Comparing minibinder variants against a sterol carrier protein

The target is an SCP-2 family sterol carrier protein.

Target sequence: MSQTLDTLRSRFNPDAAQGMHEIFQFHFSDTEDHYVVIDDGALDIQQGEHDDPSVSLSMSSDTLKGIMTGDINGMTAFMTGKLKATGNIMLATRLTELFPEK

Starting binder sequence: SLMQREARELTELADRTGDPALFQMLAALYARTDDAEVKEAIRAFVRKSGRVKRAMARAIRELFREYGEELKKNPKFLKRLKEFGKEVERLKN

All structures and binding outcomes here are computed predictions, not measurements.

Problem. The starting binder, the first incumbent, has no reliably placed contacts. How do L2F in helix 1 and F77A in helix 5 affect it?

Solution. The variant scores below the incumbent. Its placement is also uncertain, so contacts cannot explain the result.

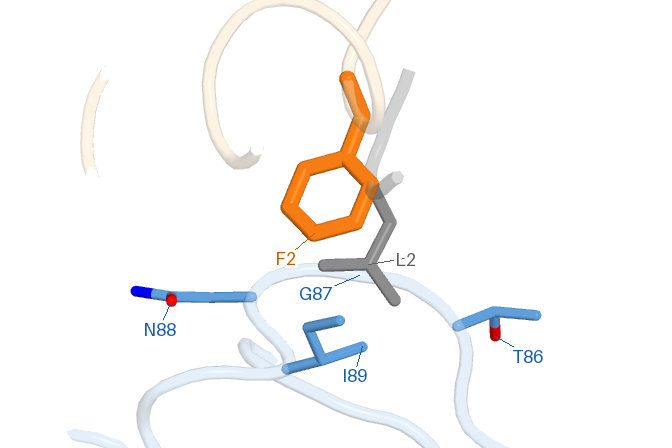
L2F near target Thr86 and Ile89, with the old binder overlaid on the new pose (old side chain gray, new orange, target residues blue). Throughout, dashed lines are the polar contacts of just the one model drawn; the text follows the consensus of the predictions, so the two can differ.

Problem. D19H changes a loop aspartate and A21I a helix 2 alanine, neither with a known contact. What follows?

Solution. The variant is predicted to bind better and becomes the incumbent. His19 rests on target Met90, and Ile21 on target Met75, Met90 and Thr93. Covering these methionines probably helps seat the binder, though neither replacement is tested alone.

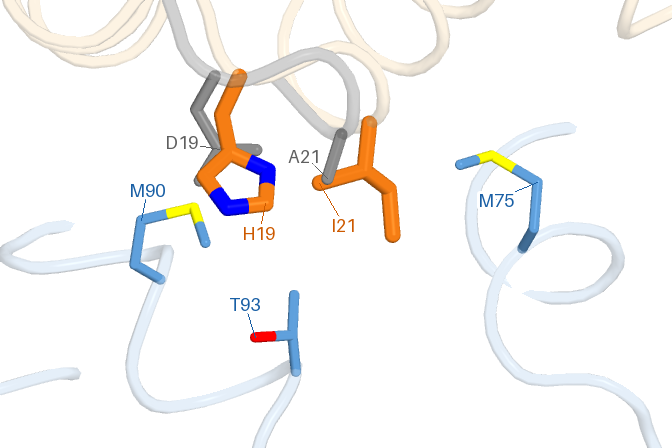
D19H and A21I beside target Met75, Met90 and Thr93.

Problem. Tyr67 in helix 4 hydrogen-bonds to target Asn73 and touches target Met75 and Met79; binder Phe77 also meets that last methionine. How do Y67Q and F77D fare?

Solution. The predicted loss is large. The binder no longer docks reliably, perhaps because smaller polar groups cover methionines less well than aromatic rings do.

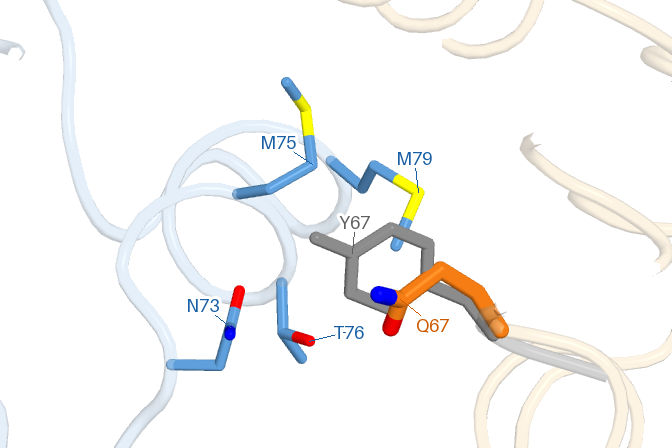
Y67Q, overlaid on the earlier pose, near target Asn73, Met75 and Met79.

Problem. In helix 2, Leu22 touches target Met90, while Met25 lies against target Met75, Phe78 and Ile89. What do L22R and M25I do?

Solution. The pair is predicted to be deleterious. Docking becomes uncertain; either added charge or altered shape could disturb this nonpolar patch.

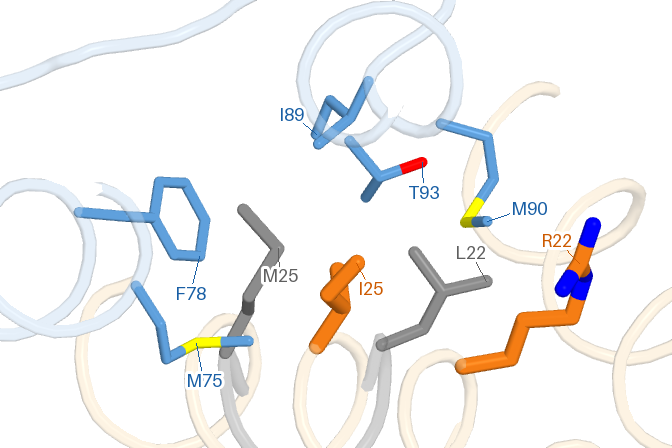
L22R and M25I near target Met75, Phe78, Ile89 and Met90.

Problem. Leu29 in helix 2 leans on target Phe78. How does L29F compare?

Solution. It scores below the incumbent. Phe29 keeps that contact, while binder Glu6 shifts its packing from target Ala85 to Thr86. The larger ring may nudge the helices out of position.

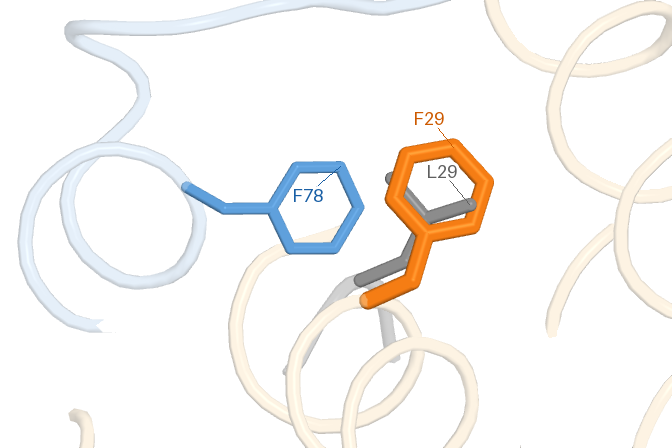
L29F beside target Phe78.

Problem. Glu9 in helix 1 touches target Thr86 and hydrogen-bonds to the backbone of target Gly87. What is the effect of E9D?

Solution. A large predicted gain makes this variant the incumbent. Asp9 keeps only the hydrogen bond, and binder Leu13 now reaches target Ile89. The shorter side chain plausibly draws helix 1 closer.

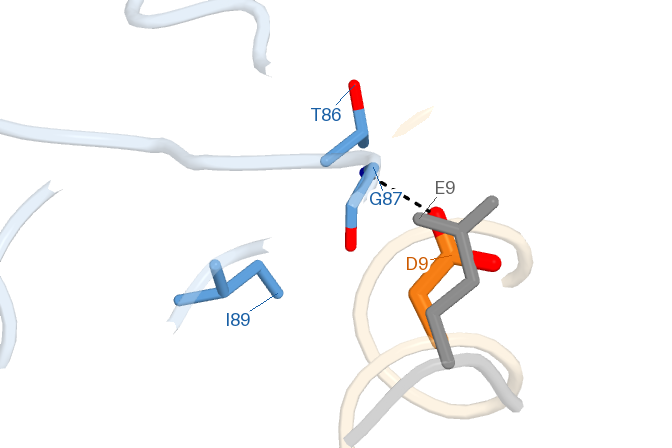
E9D beside target Thr86, Gly87 and Ile89.

Problem. With Asp9 bonded to the backbone of target Gly87, what does D9Q do?

Solution. The variant is predicted to bind far worse. Gln9 keeps the bond and touches target Thr86, but binder Leu13 and Leu29 lose target Ile89 and Phe78, respectively. Glutamine is as long as glutamate, suggesting that length matters here.

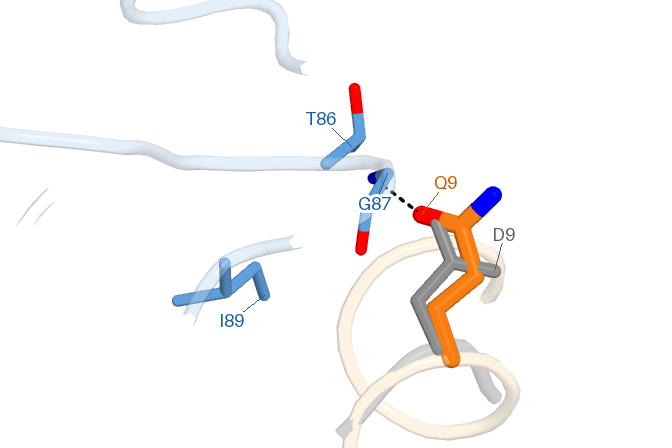
D9Q beside target Thr86, Gly87 and Ile89.

Problem. Leu13 in helix 1 contacts target Asn88 and Ile89. Arg32 in helix 2 hydrogen-bonds to the target's Phe78 backbone and touches its Gly81. What about L13H with R32P?

Solution. They score far below the incumbent. His13 trades target Ile89 for a backbone bond to target Gly87, and Pro32 makes no lasting contact. Lost packing may contribute, as may proline's tendency to break helices.

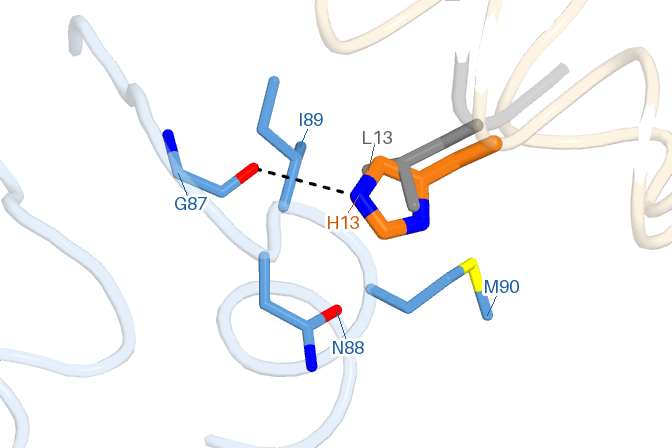
L13H beside target Gly87, Asn88 and Ile89.

Problem. Binder Leu22 and Phe77 touch target Met90 and Met79, respectively. How do L22Y and F77R fare?

Solution. The pair is predicted to be neutral, and the incumbent stays. Both contacts persist, and Arg77 adds target Thr80, with mixed gains and losses elsewhere. Arginine's long hydrocarbon stem may partly substitute for the ring.

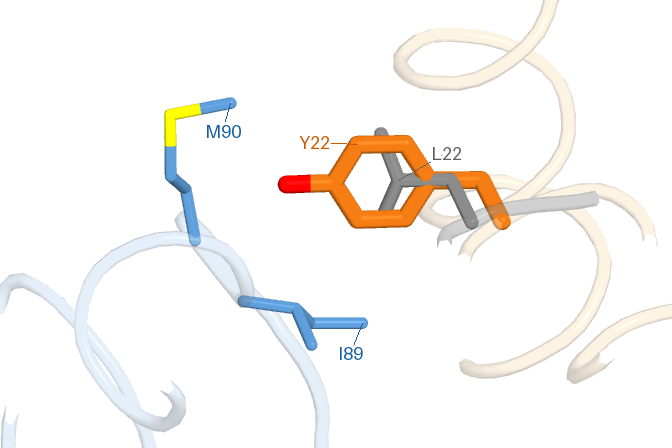
L22Y beside target Ile89 and Met90.

Problem. Binder Met25 sits among target Met75, Phe78 and Ile89. What does M25H bring?

Solution. It brings a large predicted loss. His25 keeps those partners, but binder Leu10 and Leu13 lose target Ile89, and binder Ile21 loses target Met75. A rigid, polar ring probably fits this greasy site poorly.

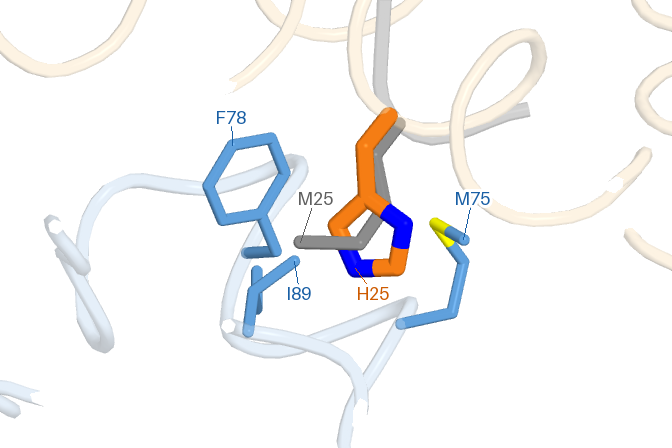
M25H among target Met75, Phe78 and Ile89.

Problem. M25I offers the same partners of Met25 a branched, nonpolar side chain. How does it score?

Solution. It falls far below the incumbent. Both Ile25 and binder Leu13 miss target Ile89, suggesting that the site needs methionine's reach as well as its hydrophobicity.

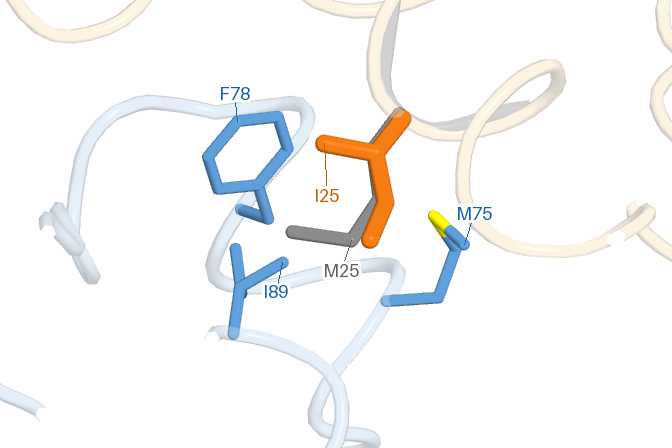
M25I among target Met75, Phe78 and Ile89.

Problem. Arg5 in helix 1 grazes target Thr86, and Met25 occupies its nonpolar site. What happens with R5V and M25W?

Solution. Predicted binding is far worse. Val5 rests on target Thr86 and Trp25 adds target Ala85, yet binder Leu13 loses target Ile89. The bulky ring may prop the interface open, though its effect is not isolated.

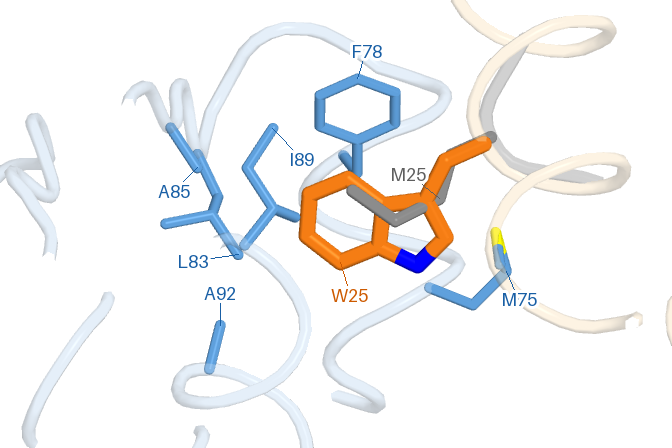
M25W among target Met75, Phe78, Ala85 and Ile89.

Problem. Neither Met3 in helix 1 nor Asn74 in a binder loop consistently touches the target. What do M3E and N74L do?

Solution. The pair is predicted to be beneficial and joins the incumbent. Leu74 meets target Thr80, and Glu3 brushes target Lys84. Binder Arg32 gains packing against target Phe78, Met79 and Lys84, while binder Ala28 loses target Met79. Added nonpolar contact and charge attraction could both contribute.

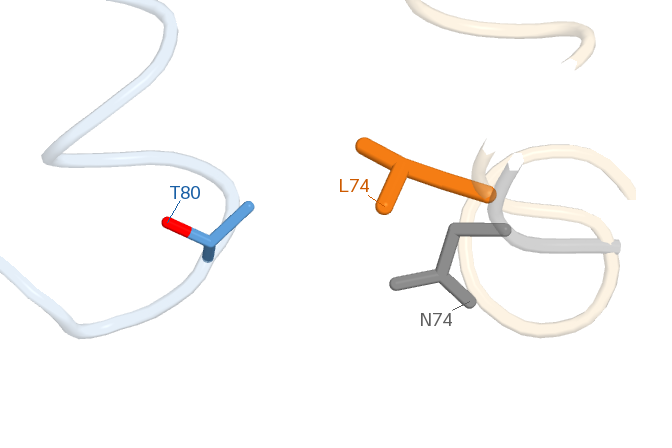
N74L beside target Thr80.

Problem. Glu6 in helix 1 touches target Lys84 and hydrogen-bonds to the target's Ala85 backbone; Phe84 in binder helix 5 has no persistent target partner. How do E6F and F84I compare?

Solution. The variant scores far below the incumbent. Phe6 touches target Phe78, Ala85, Thr86 and Ile89 but forfeits the hydrogen bond, and binder Leu13 loses target Asn88 and Ile89. The ring may displace helix 1, or F84I may disturb the binder's fold.

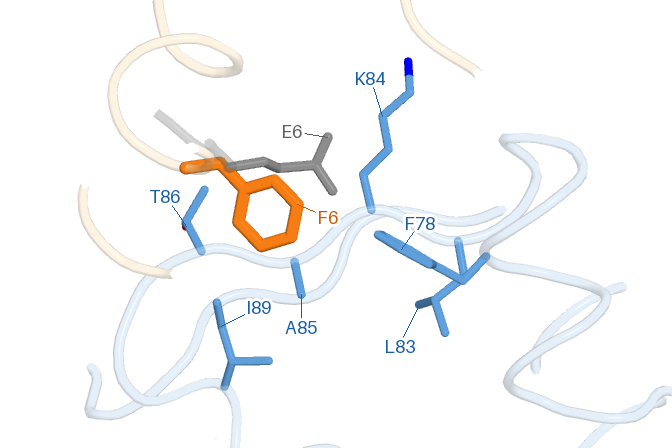
E6F near target Phe78, Lys84, Ala85 and Ile89.

Problem. Binder Leu2 rests on target Lys84, and binder Leu29 on target Phe78. What follows from L2K and L29I?

Solution. A large predicted loss follows. Lys2 only skims target Ser58 and Thr86, possibly repelled by target Lys84. Ile29 keeps its partner, but binder Arg32 loses target Met79, so either replacement could be responsible.

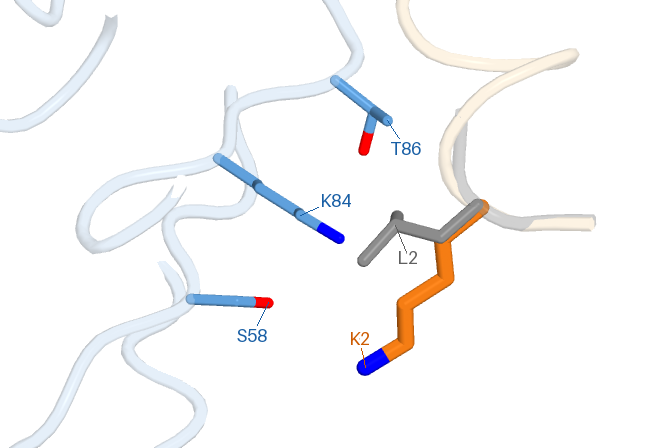
L2K near target Ser58, Lys84 and Thr86.

Problem. Leu10 in helix 1 contacts target Ile89, and binder Leu29 contacts target Phe78. How do L10D and L29W fare?

Solution. They are predicted to be strongly deleterious. Asp10 stays against target Ile89, Trp29 hardly reaches target Phe78, and binder Leu2 and Glu6 lose their hold on the target's Lys84–Ala85 strand. Charge against a nonpolar residue and excess bulk are both plausible causes.

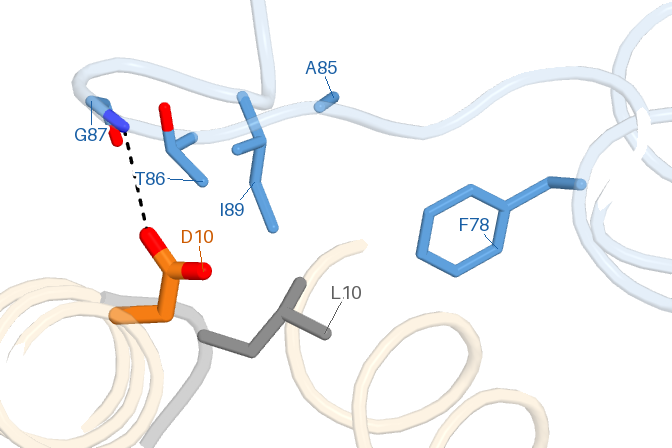
L10D near target Phe78, Gly87 and Ile89.

Problem. Binder Leu2 and Glu6 both touch target Lys84, and Glu6 bonds to the target's Ala85 backbone. What do L2W and E6W do?

Solution. The variant is predicted to bind far worse. Those contacts survive, and Trp6 adds target Phe78 and Thr86. However, binder Leu29 and Arg32 lose packing against target Phe78, and binder Ile21 loses target Met90, suggesting that bulk on helix 1 displaces helix 2.

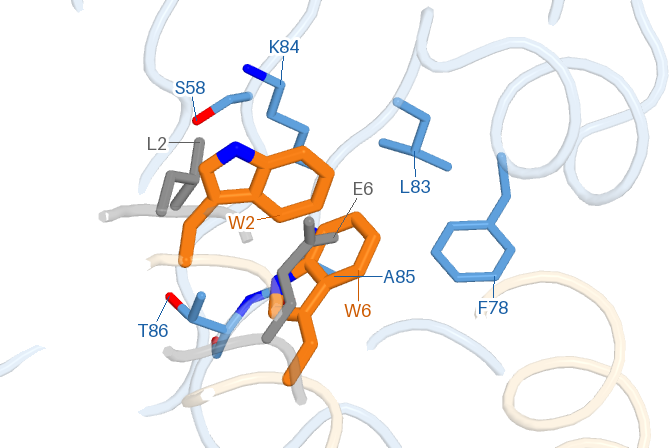
L2W and E6W near target Phe78, Lys84, Ala85 and Thr86.

Problem. Binder Leu10 touches target Ile89, and binder Met25 spans target Met75, Phe78 and Ile89. What about L10V with M25Y?

Solution. The pair scores far below the incumbent. Val10 keeps its partner; Tyr25 bonds to the target's Ala85 backbone but leaves target Met75. Binder Leu13 and Arg32 also lose contacts, so the new bond probably cannot offset the disturbed packing.

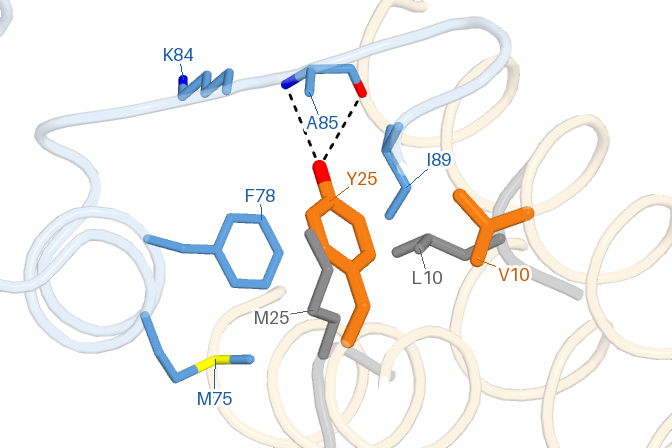
L10V and M25Y near target Met75, Phe78, Ala85 and Ile89.

The best design carries M3E, E9D, D19H, A21I and N74L. It has a confidently modelled interface and is predicted to bind far better than the start.

Final binder sequence: SLEQREARDLTELADRTGHPILFQMLAALYARTDDAEVKEAIRAFVRKSGRVKRAMARAIRELFREYGEELKKLPKFLKRLKEFGKEVERLKN

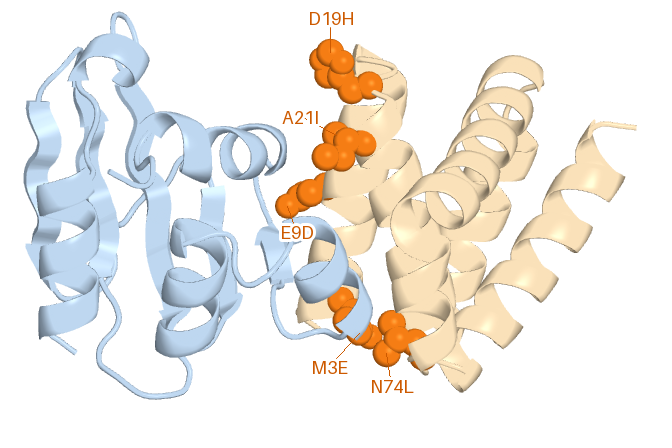
The final complex, with the target pale blue, the binder pale orange and side chains that differ from the start as orange spheres.

The predictions favor close nonpolar cover of target Met75, Phe78, Met79, Ile89 and Met90. At the center, flexible binder Met25 is preferred to histidine or isoleucine, and Leu29 to phenylalanine. Evidence from paired replacements supports binder Leu10 and Leu13 against target Ile89, binder His19 and Ile21 against target Met90, large side chains at binder positions 67 and 77 over target Met79, and binder Leu74 against target Thr80.

Along the target's Lys84–Gly87 stretch, the predictions favor binder Leu2 for packing, with Glu6 and the short Asp9 supplying hydrogen bonds to the target backbone. They generally disfavor variants with rings at binder positions 6, 25 or 29, charge at 2 or 10, or proline in place of Arg32. An added contact appears to be worth little when it pulls neighboring residues off the target.